What a phenylalanine-bearing loop asks of a small helical binder

The most distinctive feature of this target site is a phenylalanine in a loop, an oily aromatic ring beside a glycine. The target is a bacterial DUF5655 domain-containing protein, and the binder is a 72-residue minibinder built from helices. Every structure and every outcome described here is a model's prediction; nothing has been measured.

Target sequence: MSDSNATQTRLEIISDRTKDAHARIQQDFQSINPVVGLNRRMRNVGFPVDTITIDCLQTRRRIIILLNDETPETVQYQFAFKDKDPSSEFKTIQFNELTEQMLYDWIVSYFSSDKN
Starting binder sequence: MSREELYNKYLPVFRRVVKKGGGVAALREYMSDDDLHDFLLELQRRLKDSKDLAAARKLAFIHFIRYFANNQ

This is the structural model for those sequences.
């Protein structure tokens, strides 16, 4: 797909939503400081996918978000771990359902739940 | 099995990275030779005697998601 006239890519949109959620998390919790990574390197090994990861370094938990060119209306995601390969099964939602608030809620729920 | 035999067995899963004139060497632009070899050995172990390249592609997919996230 040629994108010479695009205003903002899907990766840029989700990245912005993630950064906004991250900023709110840091204001609200002070103890949750996830690390956000973006990369397009799956393309270098033959997969038409962009990846966003959100890592909690303390618990080693990872949220994986995939933007697949073949299904541009949807987003795949998984709640995973930094130290393991993810499961082969990813959940799917509509692209516009993955809001900043949903990302905020995911981060709070998944990264705050270590046995307290 | 030799490194070259492993590469040739699983090269179809890496067809995007087999660039014009690049061949196996193109894979090494994106991961160290030892990391790629270790992955291919693990892939072979998990698939055992299977010839299922679709399964191999799925295992490569989930491995490379983690690999590239962890090796920025």

That phenylalanine is the target's Phe47. Close to it lie Met42 and Val45 on a helix and Leu66 on a strand, which together make an oily patch. A more polar, charged edge runs through Lys82, Lys84 and Asp85. In the starting model, the binder's helix 4 covers much of both: Phe61, Phe64, Ile65 and Phe68 pack on the oily patch, while Arg66 and Asn70 reach the polar edge. Each step below changes the parent sequence, meaning the best design so far, and a change is kept only if it is predicted to bind better.

Step 1 is Ala69→Leu, near the end of helix 4. It is predicted to bind worse, so the parent sequence stands. Ala69 lies lightly against the target's Asn39, Thr53 and Arg62. Leu69 makes only light contacts too, and the modelled pose shifts: binder Arg57 loses its hydrogen bond to the backbone of Gly46. The larger side chain probably does not fit without moving the helix.

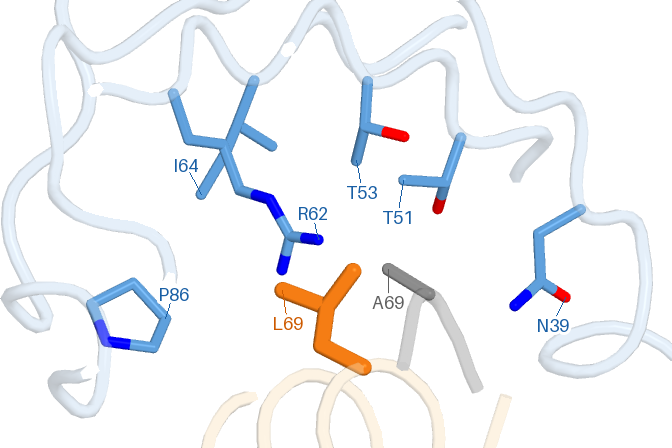
Ala69→Leu, with the old side chain in gray, the new one in orange, and the target's Asn39, Thr51, Thr53, Arg62, Ile64 and Pro86 in blue. Here and below, any dashes link polar atoms that lie close in one sampled model; only those that persist from model to model count as bonds in the text.

Step 2 is His63→Tyr + Phe68→Ala, both on helix 4. The pair underperforms the parent sequence in silico and is dropped. His63 gives up its hydrogen bond to the target's Asp85, and Tyr63 only grazes that residue. Phe68 had packed on Arg41, Met42 and Val45; Ala68 packs on none of them, and its backbone hydrogen bond moves from Arg41 to Asn39. Losing a large oily side chain is a likely cost, though the two substitutions are not separated.

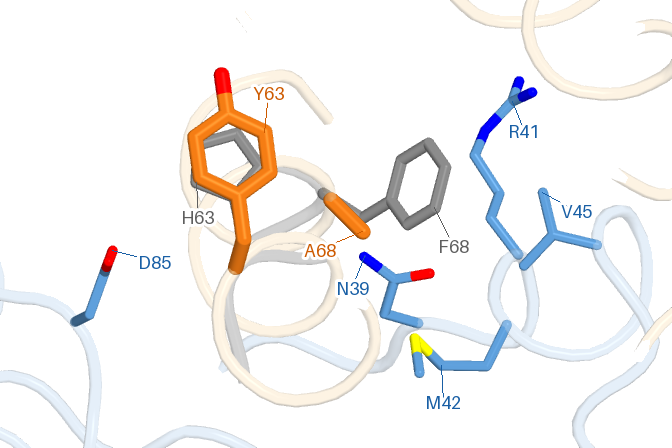
His63→Tyr and Phe68→Ala, with the target's Asn39, Arg41, Met42, Val45 and Asp85.

Step 3 is Asp52→Glu + Arg66→Asn, again on helix 4. Computed binding goes up, and both substitutions enter the parent sequence. Residue 52 has no steady target contact in either form. Arg66 had a salt bridge with Asp85 and hydrogen bonds to the backbone of Lys82 and Asp83; Asn66 instead bonds to Arg62 and to the backbone of Phe81 and Lys84. Binder Arg28 now forms the salt bridge with Asp85. One possible reason for the gain is that Asn66 removes a positive charge from beside the target's lysines, but the pair was tested together.

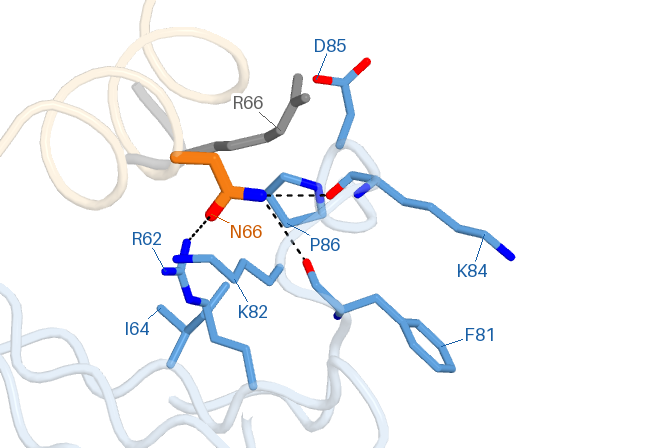
Arg66→Asn, with the target's Arg62, Ile64, Phe81, Lys82, Lys84, Asp85 and Pro86.

Step 4 is Gln44→Met, on helix 3. This single substitution outperforms the parent sequence in silico and is carried forward. Gln44 only brushes the target's Phe47, whereas Met44 packs against it. An oily side chain presumably suits an aromatic ring better than a polar one does.

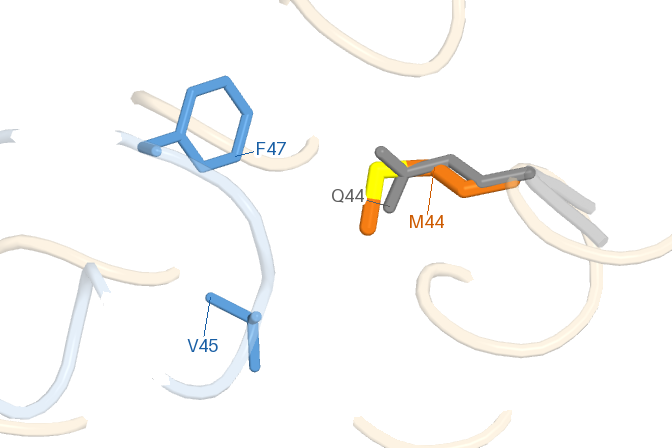
Gln44→Met, with the target's Val45 and Phe47.

Step 5 is Phe61→Leu + Ile62→Val, neighbors on helix 4. The result is predicted to bind worse, and the parent sequence is unchanged. Leu61 still packs on Phe47 and gains Phe90, but loses Met42 and Leu66. Val62 keeps Pro86 and Ser88 and adds Asp85. Both new side chains are smaller, which may leave the oily patch less well filled; which one matters more is unknown.

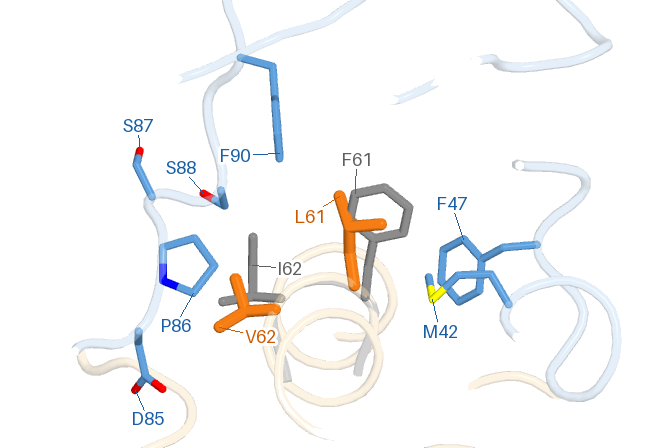
Phe61→Leu and Ile62→Val, with the target's Met42, Phe47, Asp85, Pro86, Ser87, Ser88 and Phe90.

Step 6 is Phe61→Tyr + Asn70→Gln, both on helix 4. Computed binding goes down, and neither is kept. Tyr61 holds Met42, Phe47 and Leu66, and adds Val49 and a hydrogen bond to Gln76. Gln70, by contrast, loses the hydrogen bonds that Asn70 makes to Arg62 and to the backbone of Lys82. Those lost bonds are the likelier cause, since Tyr61 gives up little, but this pair alone cannot prove it.

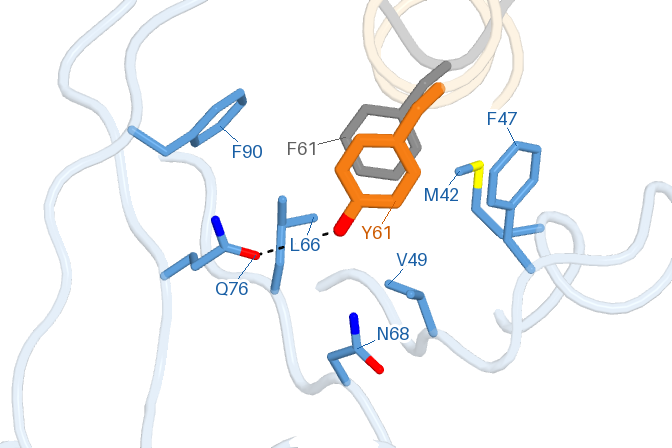
Phe61→Tyr, with the target's Met42, Phe47, Val49, Leu66, Asn68, Gln76 and Phe90.

Step 7 is Asp33→Glu + His63→Phe, on helices 3 and 4. The pair is predicted to bind better and joins the parent sequence. Neither position has a steady target contact before or after, so direct contacts do not explain the gain. Elsewhere, Ala60 now packs on Phe47 and Ile65 on Met42, while Phe64 lets go of Phe47.

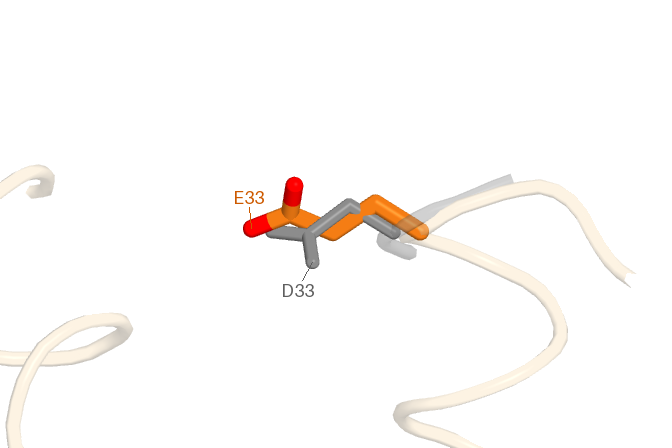
Asp33→Glu, with no target residue close enough to be drawn.

Step 8 is Arg28→Tyr + Phe64→Leu, on helices 2 and 4. Computed binding goes down sharply, and the parent sequence stays. Tyr28 replaces the salt bridge to Asp85 with a hydrogen bond and some packing. Leu64 keeps Met42 but loses Val45. Tyrosine cannot offer the positive charge that arginine sets against the aspartate, which may be part of the cost; the shares of the two substitutions remain unresolved.

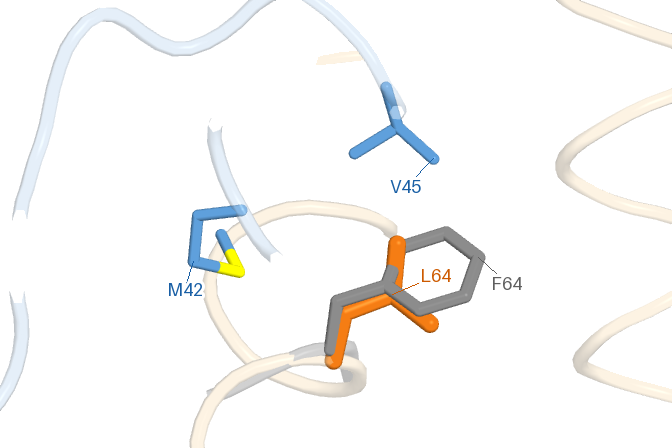
Phe64→Leu, with the target's Met42 and Val45.

Step 9 is Phe61→Tyr + Gln72→Ala, the second in the loop at the binder's end. Computed binding holds about level, so the parent sequence is retained. Tyr61 packs on the same Met42, Phe47 and Leu66 as Phe61. Residue 72 touches the target only lightly in both forms. Phe68 loses its backbone hydrogen bond to Arg41 with no clear penalty.

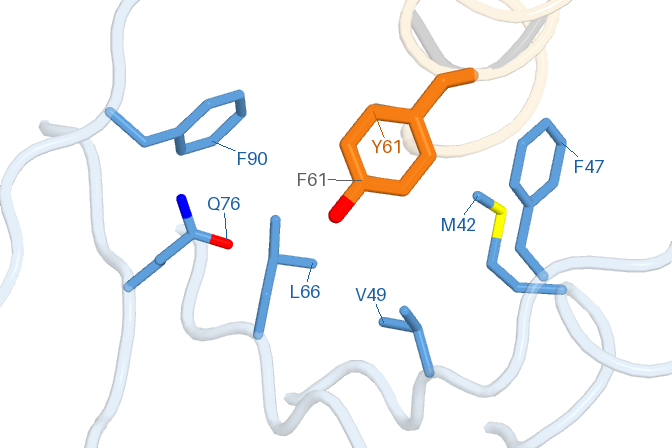
Phe61→Tyr, with the target's Met42, Phe47, Val49, Leu66, Gln76 and Phe90.

Step 10 is Val24→Asn + Asn70→Tyr, on helices 2 and 4. It underperforms the parent sequence in silico and is set aside. Val24 had packed on Asp85, which Asn24 only grazes. Tyr70 has no steady target contact, so the hydrogen bonds to Arg62 and to the backbone of Lys82 vanish. Their loss plausibly hurts, although Val24→Asn could contribute.

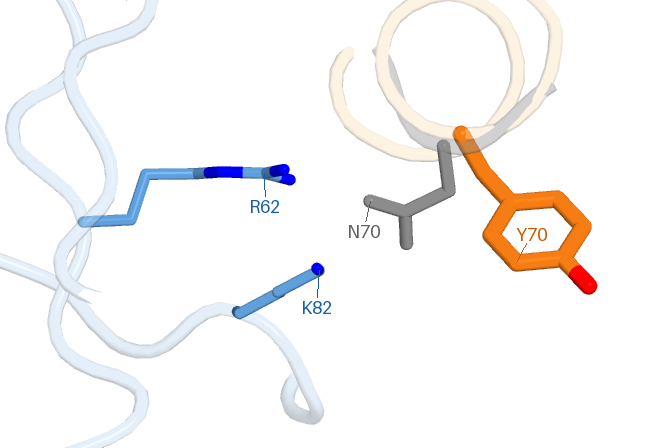
Asn70→Tyr, with the target's Arg62 and Lys82.

Step 11 is Phe64→Trp + Ala69→Pro, both on helix 4. The pair is predicted to bind far worse and goes no further. Trp64 keeps Met42 and Val45 and even gains Phe47, yet Met44 and Ala60 both lose their packing on that same ring. Pro69 touches only Arg41, and lightly. Proline tends to disrupt helices, so it is a reasonable suspect, but not an isolated one.

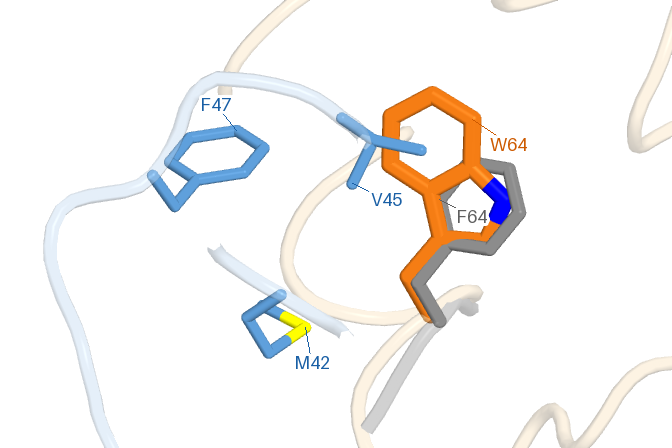
Phe64→Trp, with the target's Met42, Val45 and Phe47.

Step 12 is Phe61→Tyr + Phe64→Asn, both on helix 4. There is no clear change in computed binding, and the parent sequence remains. Tyr61 again matches the packing of Phe61. Asn64 keeps Met42 but loses Val45, and Met44 no longer packs on Phe47. The contacts alone would suggest a loss, and they do not explain why none appears.

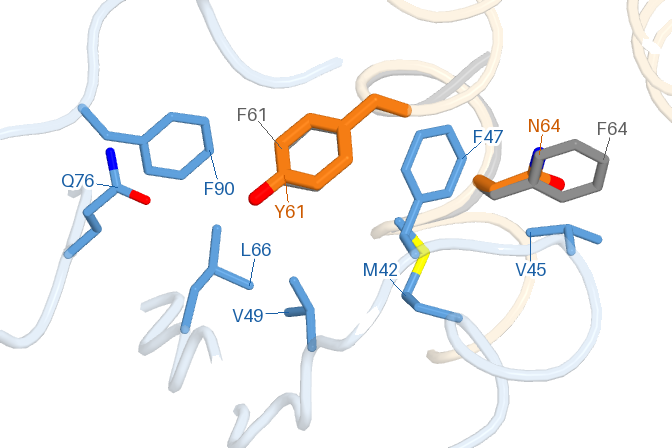
Phe61→Tyr and Phe64→Asn, with the target's Met42, Val45, Phe47, Val49, Leu66, Gln76 and Phe90.

Step 13 is Asn71→Tyr, in the loop after helix 4. It performs about as well as the parent sequence in silico, and is not adopted. The backbone hydrogen bonds from residues 71 and 68 to Arg41 both disappear. Apparently neither counts for much in the prediction.

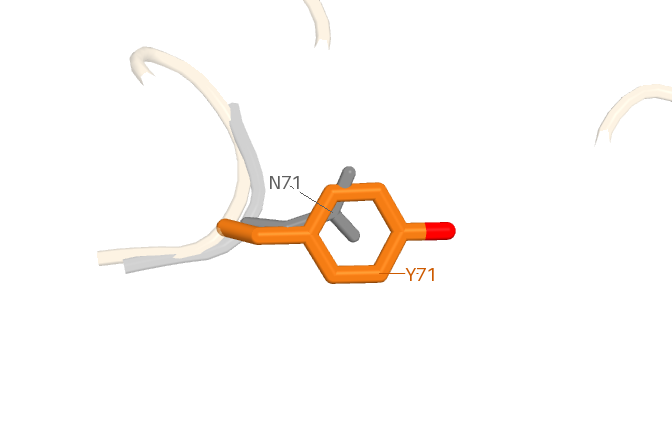
Asn71→Tyr, with no target residue close enough to be drawn.

Step 14 is Asn66→His, on helix 4. Predicted binding is roughly unchanged, so Asn66 stays. His66 gives up the hydrogen bonds to Arg62 and to the backbone of Phe81, keeps the one to the backbone of Lys84, and packs on Asp83, Lys84 and Asp85. The new packing may offset the lost bonds.

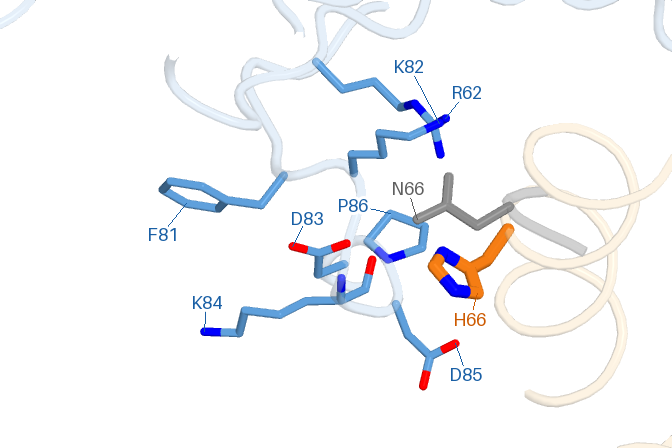
Asn66→His, with the target's Arg62, Phe81, Lys82, Asp83, Lys84, Asp85 and Pro86.

Step 15 is Ala69→Trp, on helix 4. Computed binding drops by a wide margin, and the parent sequence is kept. Trp69 does pack on Thr53 and Arg62, but Asn66 and Asn70 lose hydrogen bonds, including the one from Asn70 to Arg62. The bulky ring likely crowds out its neighbors' polar contacts.

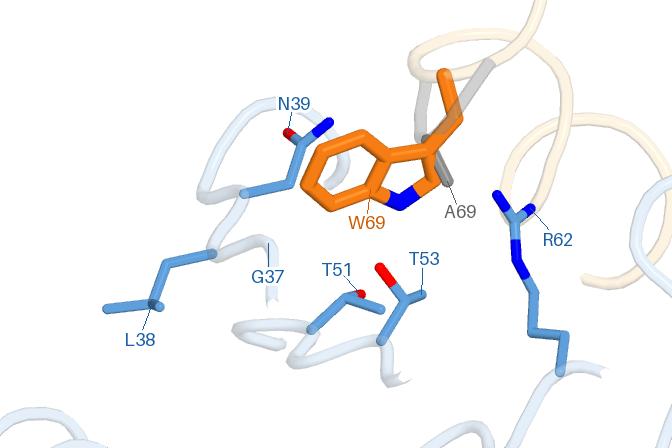
Ala69→Trp, with the target's Gly37, Leu38, Asn39, Thr51, Thr53 and Arg62.

Step 16 is Arg57→Thr + Ile65→Leu, on helix 4. The pair is predicted to bind much worse and is rejected. Thr57 makes no steady contact, losing both the hydrogen bond to the backbone of Gly46 and the packing on Phe47. Leu65 packs on Thr51 instead of Met42, Ile64, Leu66, Pro86 and Phe90, and Asn66 loses its hydrogen bonds. Threonine is probably too short to replace arginine here, but the blame cannot be divided.

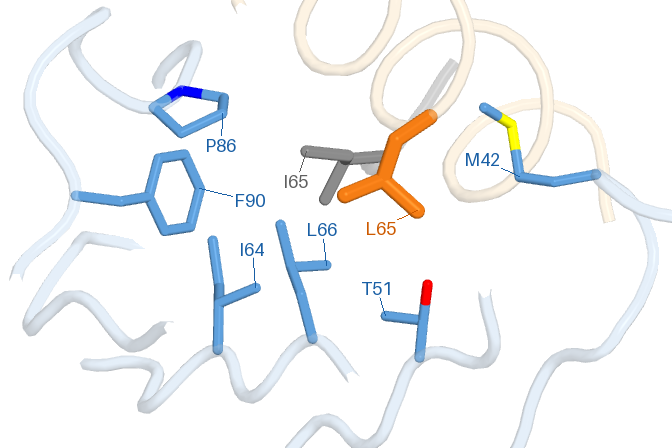
Ile65→Leu, with the target's Met42, Thr51, Ile64, Leu66, Pro86 and Phe90.

The best design is therefore the parent sequence from step 7, which carries Asp33→Glu, Gln44→Met, Asp52→Glu, His63→Phe and Arg66→Asn. It is predicted to bind far better than the starting design.

Final binder sequence: MSREELYNKYLPVFRRVVKKGGGVAALREYMSEDDLHDFLLELMRRLKDSKELAAARKLAFIFFINYFANNQ

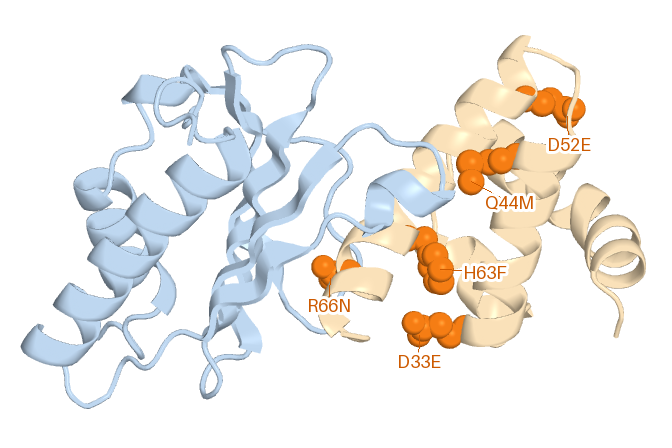
The whole final complex, with the target in pale blue, the binder in pale orange, and the side chains that differ from the start as orange spheres.

For this target, the predictions favor an oily face on helix 4, set against Met42, Val45, Phe47 and Leu66. Position 61 does well with an aromatic, Phe or Tyr. Ile65 and Phe68 look worth keeping, though each was changed only within a pair. Position 64 is less settled: Leu and Trp appear in poor pairs, yet Asn appears in a neutral one. On helix 3, Met44 is the clearest gain, an oily side chain against Phe47.

Around this patch, polar groups matter at chosen places. Asn70 seems valuable for its hydrogen bonds, since both pairs that replace it do worse. Position 66 accepts Asn or His about equally. Arg57 and Arg28, facing Gly46 and Asp85, are best kept until each is tested alone. The main thing to avoid is bulk at position 69, where Leu and Trp each lower computed binding on their own; a small alanine is favored. The backbone hydrogen bonds to Arg41 look dispensable, and the help from the pair at 33 and 63 remains unexplained by contacts.